User: How can a binder grip a site where exposed hydrophobic side chains lie among positive charges? The target is large ribosomal subunit protein uL22 from Planctomycetota, and the binder is a 92-residue minibinder.

Target: MSRFESKVRYHRGSPRKARLIADLVRGKSVDQALNLLTFSPKRAADNVRKALAAAIADAEQFEADVTKLVVSLSTVDEGPTMKRFQPKDRGRAHPIMKRSSHITIGVEERSAGRKRGSR

Starting binder: SEEERRFMEEIRGAGSEEEFRRVTLRVERRVEELPNESFRRGLLRILRAIRTGEEDEDDVMLMYHNFLPEFLEGATEEEKMFMRITAELLDQ

Predicted structure:
């Protein structure tokens, strides 16, 4: 069982809105996920849709049965930027953005158990 | 539909907060006419939150994304139209 992953950098925009959409599609069949994304606000949904489409295309290239694909991985990574730009004054530093937001979508053939890369 | 196209043009063309609130209220008035009470009640709550601006944008987004899975399957074409219109409002 292979998982097919795609990452899209969500460099500027609301990672919180992207995370809400990533949560929406997690665990859904790819058909259900695509349908939900069609009715979601486009600015927030586009990156998830692009990542999902790329993962599906990769799965198709490996002859996966698209009708059995589910979204098994759906996350927004807030980036490894641990260094605060302004270690602050009493004034607030709002965090200055060294953040990279990454959207990761993974799909795999599943209707029941997962498989370990075999068949 | 022509109604959906007209709403989309007005939403995309709203150049001020007053225009945006006005078109959002007109969407609310139409949703009030829909026959399915559960759908109507749920979507109106979201639309009012969009129009008043009193709630956090991310909270309104969450309200909408909790609404979608409950109502999208089985939705009538008119209900789907208003879900698309609401998504467009949230894009603004």
């Amino acid at each position: 069982m292979s998982r097919f992953e795609s990452k899209v950098r969500y460099h500027r925009g609301s990672p919180r809105k992207a995370r809400l959409i990533a949560d929406l599609v997690r665990g859904k069949s790819v058909d259900q996920a695509l349908n939900l994304l069609t009715f979601s606000p486009k600015r927030a949904a586009d990156n998830v849709r692009k990542a999902l489409a790329a993962a599906i295309a990769d799965a198709e290239q490996f002859e996966a049965d698209v009708t059995k694909l589910v979204v098994s991985l759906s996350t927004v990574d807030e980036g490894p930027t641990m260094k605060r730009f302004q270690p602050k004054d009493r004034g607030r530093a709002h965090p200055i953005m060294k953040r990279s937001s990454h959207i990761t979508i993974g799909v795999e053939e599943r209707s029941a158990g997962r498989k370990r890369g075999s068949r | 539909s022509e109604e959906e196209r007209r709403f989309m043009e007005e939403i995309r063309g709203a150049g001020s907060e007053e225009e945006f609130r006005r078109v959002t209220l007109r969407v609310e008035r139409r949703v009030e006419e829909l026959p399915n009470e559960s759908f109507r009640r749920g979507l109106l709550r979201i639309l009012r939150a969009i129009r008043t601006g009193e709630e956090d944008e991310d909270d309104v987004m969450l309200m909408y994304h909790n609404f979608l899975p409950e109502f999208l399957e089985g939705a009538t074409e008119e209900e789907k139209m208003f879900m698309r219109i609401t998504a467009e409002l949230l894009d603004q």

Advisor: It has to cover the target's nonpolar L20, I21, L24, L36, F39 and P41 while accommodating its charged R16, K17, K42 and R43. The starting binder mainly uses its fourth and fifth helices. All structures and binding outcomes here are computed, not measured. Each mutant is built on and compared with the best design so far, called the reference.

User: Binder E57 forms a salt bridge with target K17, and binder A87 rests on target P41. What affinity change is expected for E57Y/A87V?

Advisor: A large predicted decrease. Y57 touches target K17 without the salt bridge, and V87 meets target F39 and S40 instead of P41. Lost charge pairing or crowding could be responsible; this mutant cannot separate them.

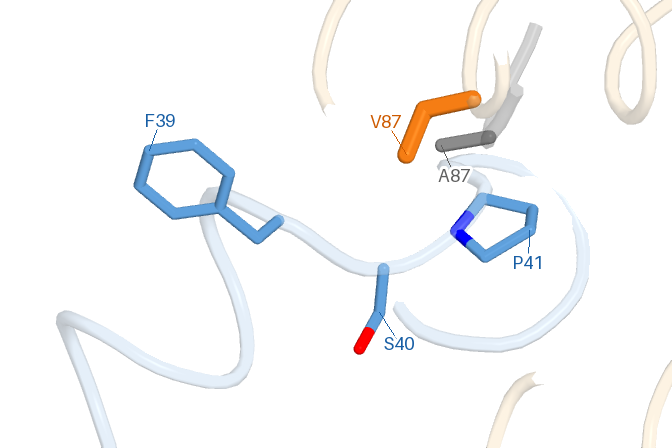
A87V is shown near target F39, S40 and P41, with the old side chain gray, the new one orange and target residues blue. Here and below, any dashes link polar atoms that lie close in one sampled model; the text follows the consensus of the predictions, so the two can differ.

User: Binder Y64 touches target P41 and hydrogen-bonds to the backbone of target F39. In what direction, if any, would Y64F move binding?

Advisor: Downward, by prediction. F64 keeps the contact with target P41 but lacks the hydroxyl for the hydrogen bond, which may matter in this setting.

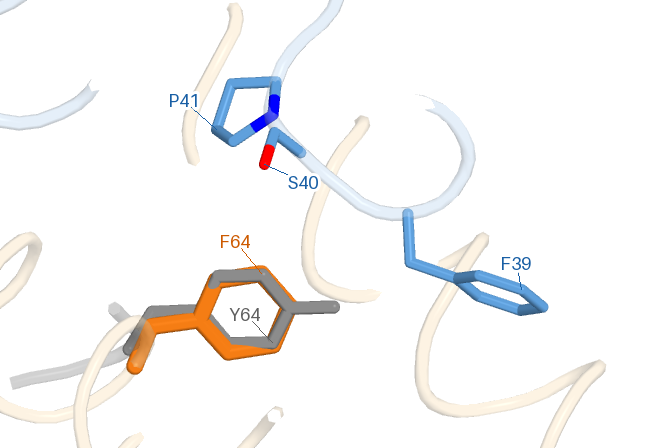
Y64F appears beside target F39, S40 and P41.

User: Binder L62, in helix 4, lies against target L20. How does L62K change affinity?

Advisor: It is predicted to raise it, making this mutant the reference. K62 still touches target L20, while binder D56 gains a salt bridge with target R16, and binder M61 and H65 reach target I21 and L20, respectively. Lysine's hydrocarbon stem may preserve the packing while its neighbours settle more favorably.

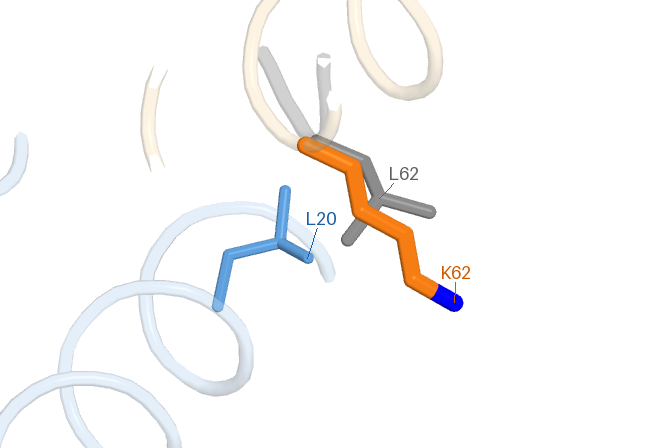
L62K is shown with target L20.

User: Binder D58 touches target R16 and K17, and binder K80 touches target F39. I only have budget for improved binding. Does D58Y/K80V qualify?

Advisor: It doesn't; predicted binding is flat. Y58 lies against target R16 and L20, and V80 stays on target F39. Nearby contacts are both gained and lost, perhaps cancelling out.

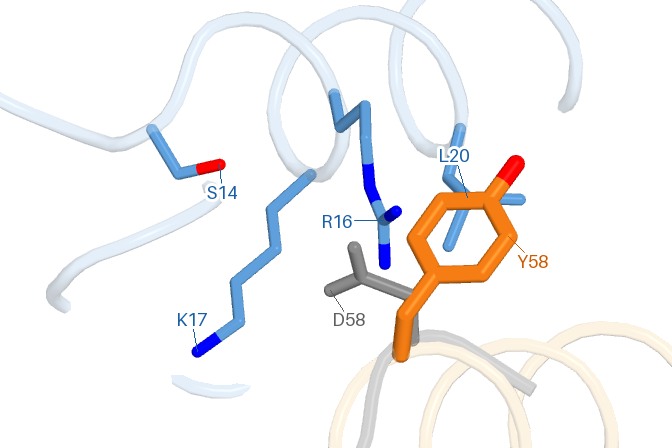
D58Y is drawn among target S14, R16, K17 and L20.

User: Binder Y64 bonds to the target's F39 backbone, and binder P69 contacts target L24 and L36. Should Y64F/P69V bind worse than the reference?

Advisor: No, it is predicted to bind better, and both edits carry forward. F64 trades the hydrogen bond for contact with target P41, and V69 touches target L36. Since Y64F alone hurts in the starting design, P69V plausibly helps, perhaps by restoring a backbone NH within helix 4, but its effect is not isolated.

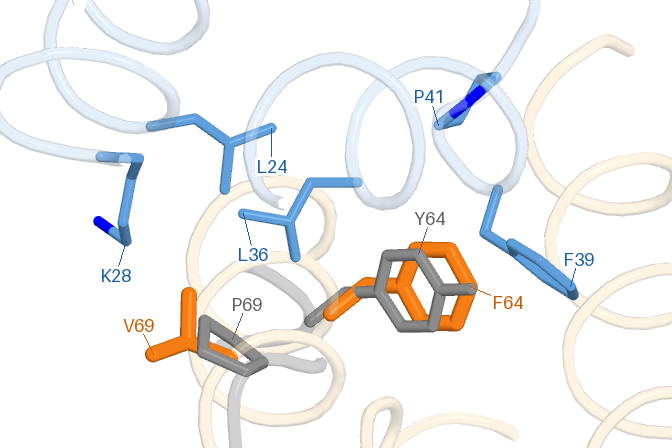
P69V and Y64F appear with target L24, L36, F39 and P41.

User: Binder H65 touches target L20 and L24 and hydrogen-bonds to target S40, while binder N66 has no lasting target contact. What is the expected affinity change for H65L/N66D?

Advisor: A predicted increase, so this becomes the reference. L65 gives up the hydrogen bond and nestles against target L20, I21 and L24; D66 makes no steady contact. Leucine probably suits this oily patch better than polar histidine, though the added negative charge could also help against a basic target.

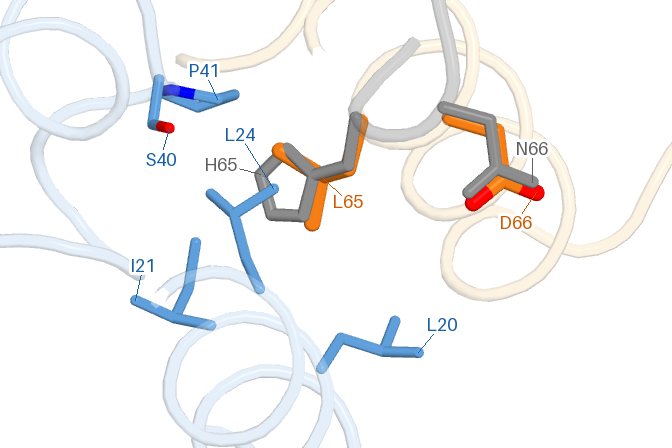
H65L and N66D are shown with target L20, I21, L24 and S40.

User: Binder L65 now covers target L20, I21 and L24. Which way, if any, would L65A move binding?

Advisor: Downward, in the prediction. A65 reaches only target L24, and binder D56 loses its salt bridge with target R16. Alanine seems too short to fill the patch.

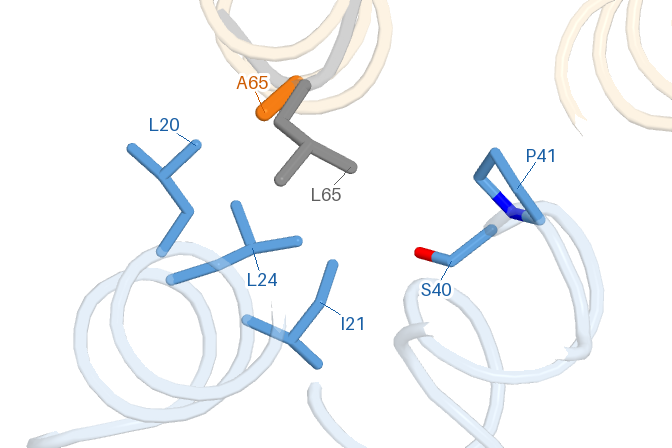
L65A is drawn beside target L20, I21 and L24.

User: Binder D58 touches target R16 and pairs with K17's charge, while binder loop residue L72 spans target N35, L36 and F39. How does D58E/L72I change affinity?

Advisor: It probably leaves predicted affinity unchanged. E58 moves the salt bridge to target R16. I72 keeps only target F39, but binder V69 picks up target L36, possibly compensating.

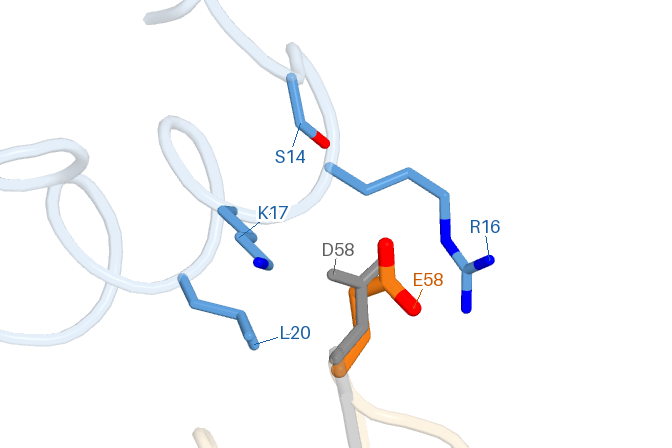
D58E appears near target S14, R16, K17 and L20.

User: Binder F64 sits on target P41, and binder K80 on target F39. Does F64Y/K80P earn a place in my budget?

Advisor: No; computed binding is flat. Both contacts persist, and Y64 regains the hydrogen bond to the target's F39 backbone. That bond may be worth little in this background, or proline in helix 5 may offset it.

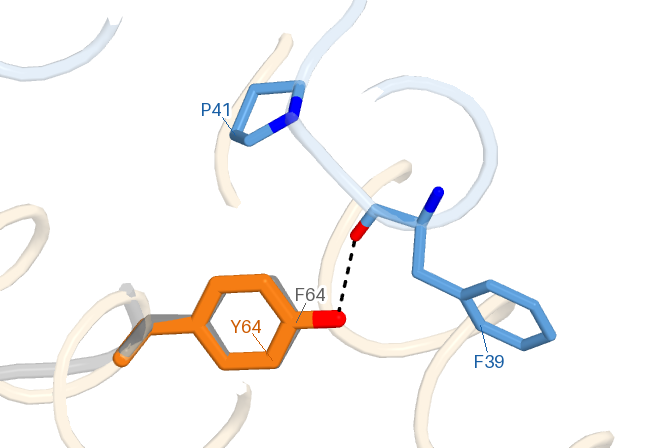
F64Y is shown with target F39 and P41.

User: Binder A87, in helix 5, rests against target P41. Should A87I bind worse than the reference?

Advisor: Yes, it is predicted to bind far worse. I87 contacts target F39 instead of P41, echoing the earlier valine. A branched side chain probably cannot fit where alanine lets the helix approach closely.

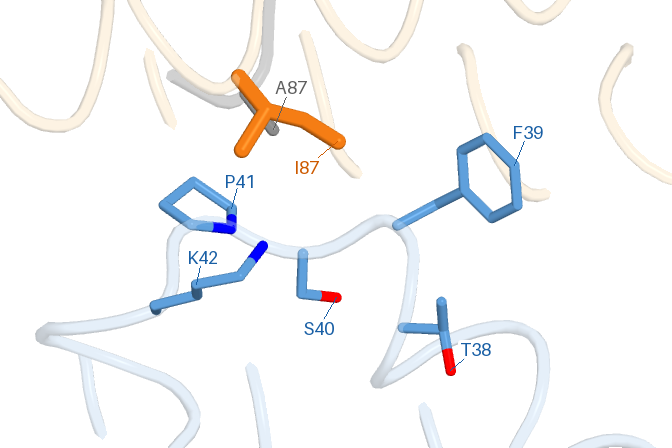
A87I is drawn alongside target F39, S40, P41 and K42.

User: Binder E57 touches target K17 and forms a salt bridge with it, and binder M83 touches target F39. What affinity change is expected for E57H/M83I?

Advisor: None to speak of is predicted. H57 and I83 keep those partners, though the salt bridge goes. That bridge thus looks dispensable, which casts more suspicion on valine in E57Y/A87V.

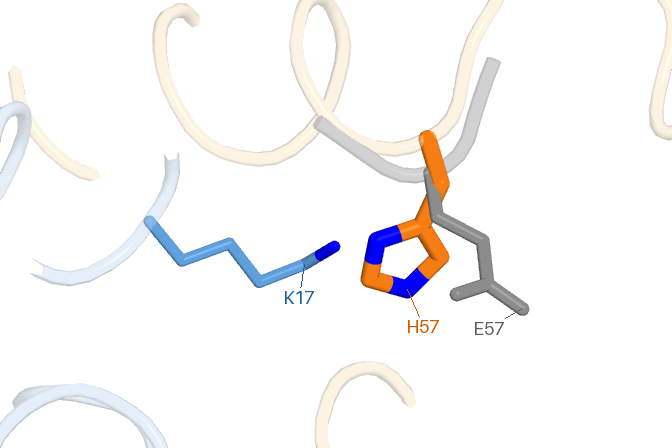
E57H appears next to target K17.

User: Binder K80 touches target F39. Binder D91 touches target P41 and K42 and hydrogen-bonds to the target backbone at K42 and R43. Where would K80W/D91Q move binding?

Advisor: Sharply downward, by prediction. The binder cannot be placed reliably on the target, so no contacts are available to explain the loss or assign it to either edit.

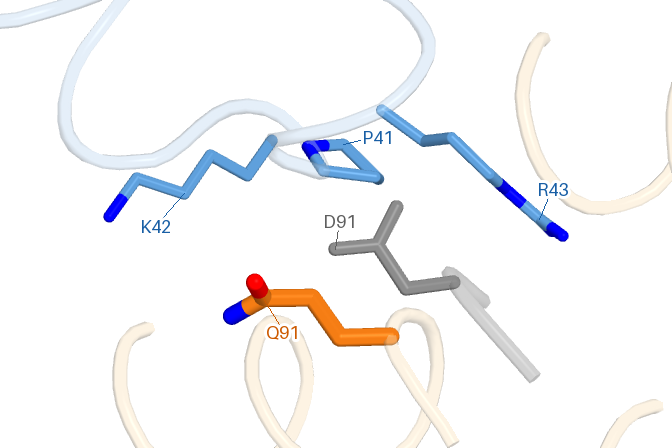
D91Q is shown with target P41, K42 and R43.

User: Binder D58 lies against target R16 and K17, with a salt bridge to the latter. How does D58N change affinity?

Advisor: Modelled affinity probably stays the same. Neutral N58 touches both residues without the bridge, suggesting that neighbouring binder acids supply enough negative charge.

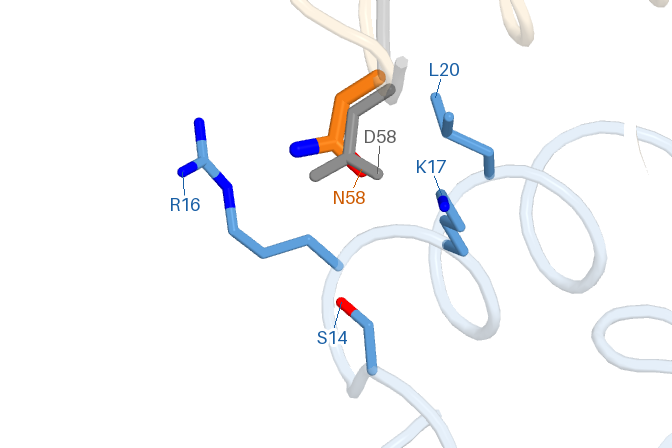
D58N is drawn near target S14, R16, K17 and L20.

User: D58S shortens that same binder side chain beside target R16 and K17. Does it qualify as an improvement?

Advisor: It doesn't; expected binding is level. S58 retains only the contact with target R16, so reaching K17 from here appears to add little.

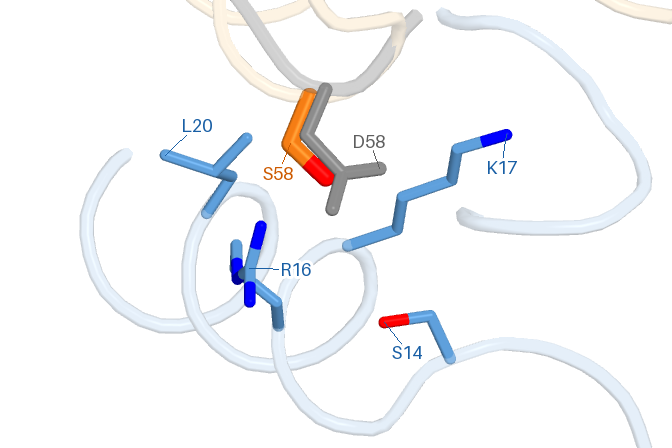
D58S appears among target S14, R16, K17 and L20.

User: Binder V69 only grazes target L24 and L36 in the reference. Should V69I bind worse?

Advisor: No, predicted binding is about the same. I69 settles against target L24, but the extra carbon apparently buries too little surface to matter.

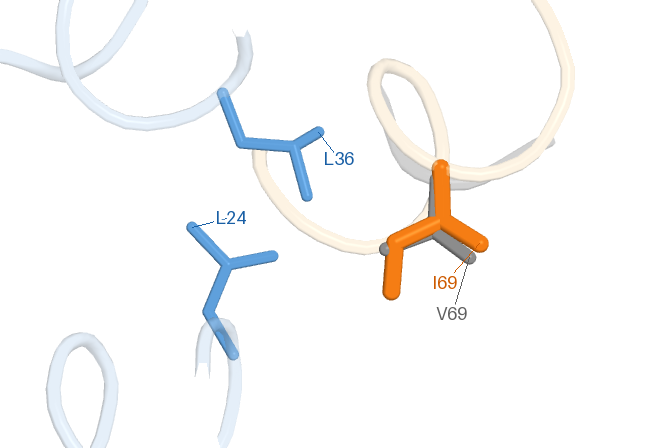
V69I is shown beside target L24 and L36.

User: Binder D58 pairs with target K17, and binder D91 bonds to the target backbone at K42 and R43. What affinity change is expected for D58E/D91N?

Advisor: Essentially none is predicted. E58 swaps the salt bridge for a hydrogen bond to target S14. N91 shifts its packing from target P41 and K42 to R43 but keeps the backbone bonds, which may matter more than its charge.

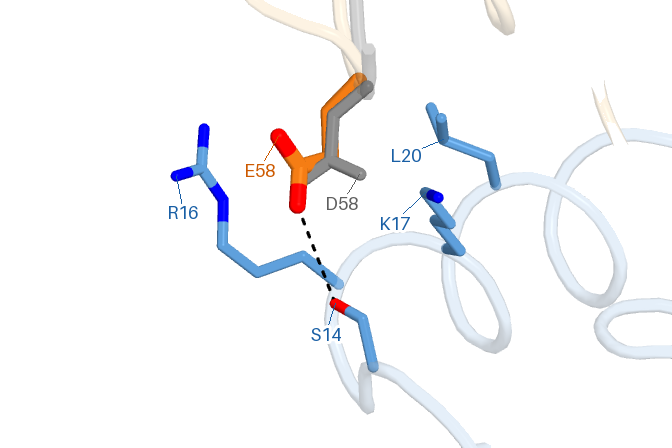
D58E is drawn with target S14, R16, K17 and L20.

User: Binder M61 contacts target K17, L20, I21 and A44, while binder D91 holds the target's K42 and R43 backbone. In what direction would M61F/D91Q move binding?

Advisor: In neither; predicted binding stays put. F61 keeps methionine's partners and adds target P41, and Q91 preserves the backbone bonds. Glutamine's acceptability here makes tryptophan the likelier problem in K80W/D91Q, although neither edit is isolated.

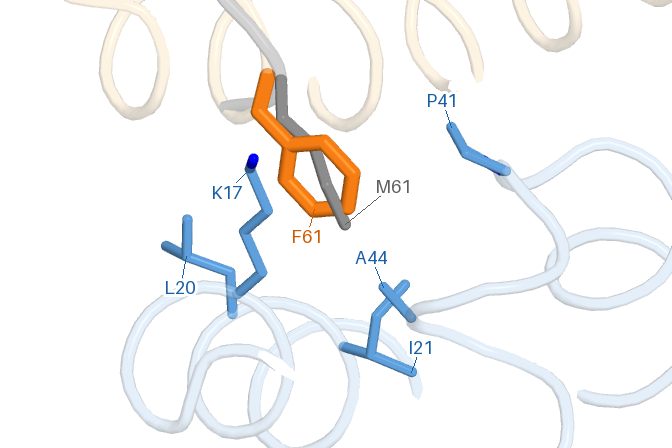
M61F appears amid target K17, L20, I21, P41 and A44.

User: Which design is best overall?

Advisor: The one carrying L62K/Y64F/H65L/N66D/P69V. It is predicted to bind far better than the start, and its interface is modelled with confidence.

Final binder: SEEERRFMEEIRGAGSEEEFRRVTLRVERRVEELPNESFRRGLLRILRAIRTGEEDEDDVMKMFLDFLVEFLEGATEEEKMFMRITAELLDQ

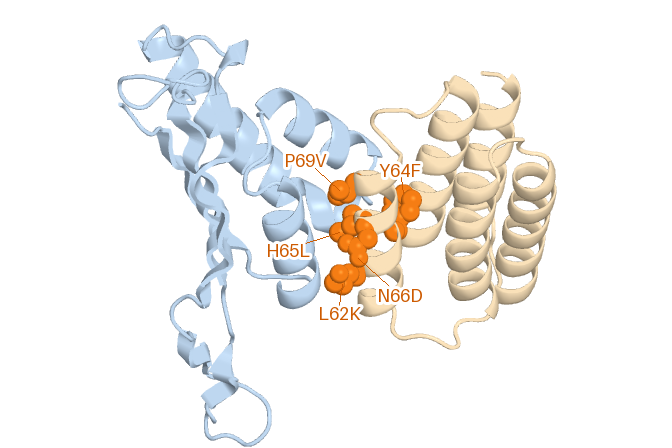
The whole final complex shows the target in pale blue, the binder in pale orange and side chains that differ from the start as orange spheres.

User: What does this target want from a binder?

Advisor: The predictions favor a closely fitted nonpolar centre with polar edges. On binder helix 4, they favor leucine over alanine at 65, covering target L20, I21 and L24, with methionine or phenylalanine at 61. An aromatic ring at 64 meets target P41, and valine or isoleucine at 69 seems preferable to proline. Lysine does better than leucine at 62. Binder L68, L72, K80, M83 and R84 surround target F39.

On helix 5, the predictions favor a small alanine at 87 against target P41, and accept an acid or amide at 91 that bonds to the target's K42 and R43 backbone. Binder acids at 56 to 59 face target R16 and K17, though the charge at either 57 or 58 appears expendable. The changes to avoid are branched bulk at 87, shrinking 65 to alanine and, less certainly, tryptophan at 80.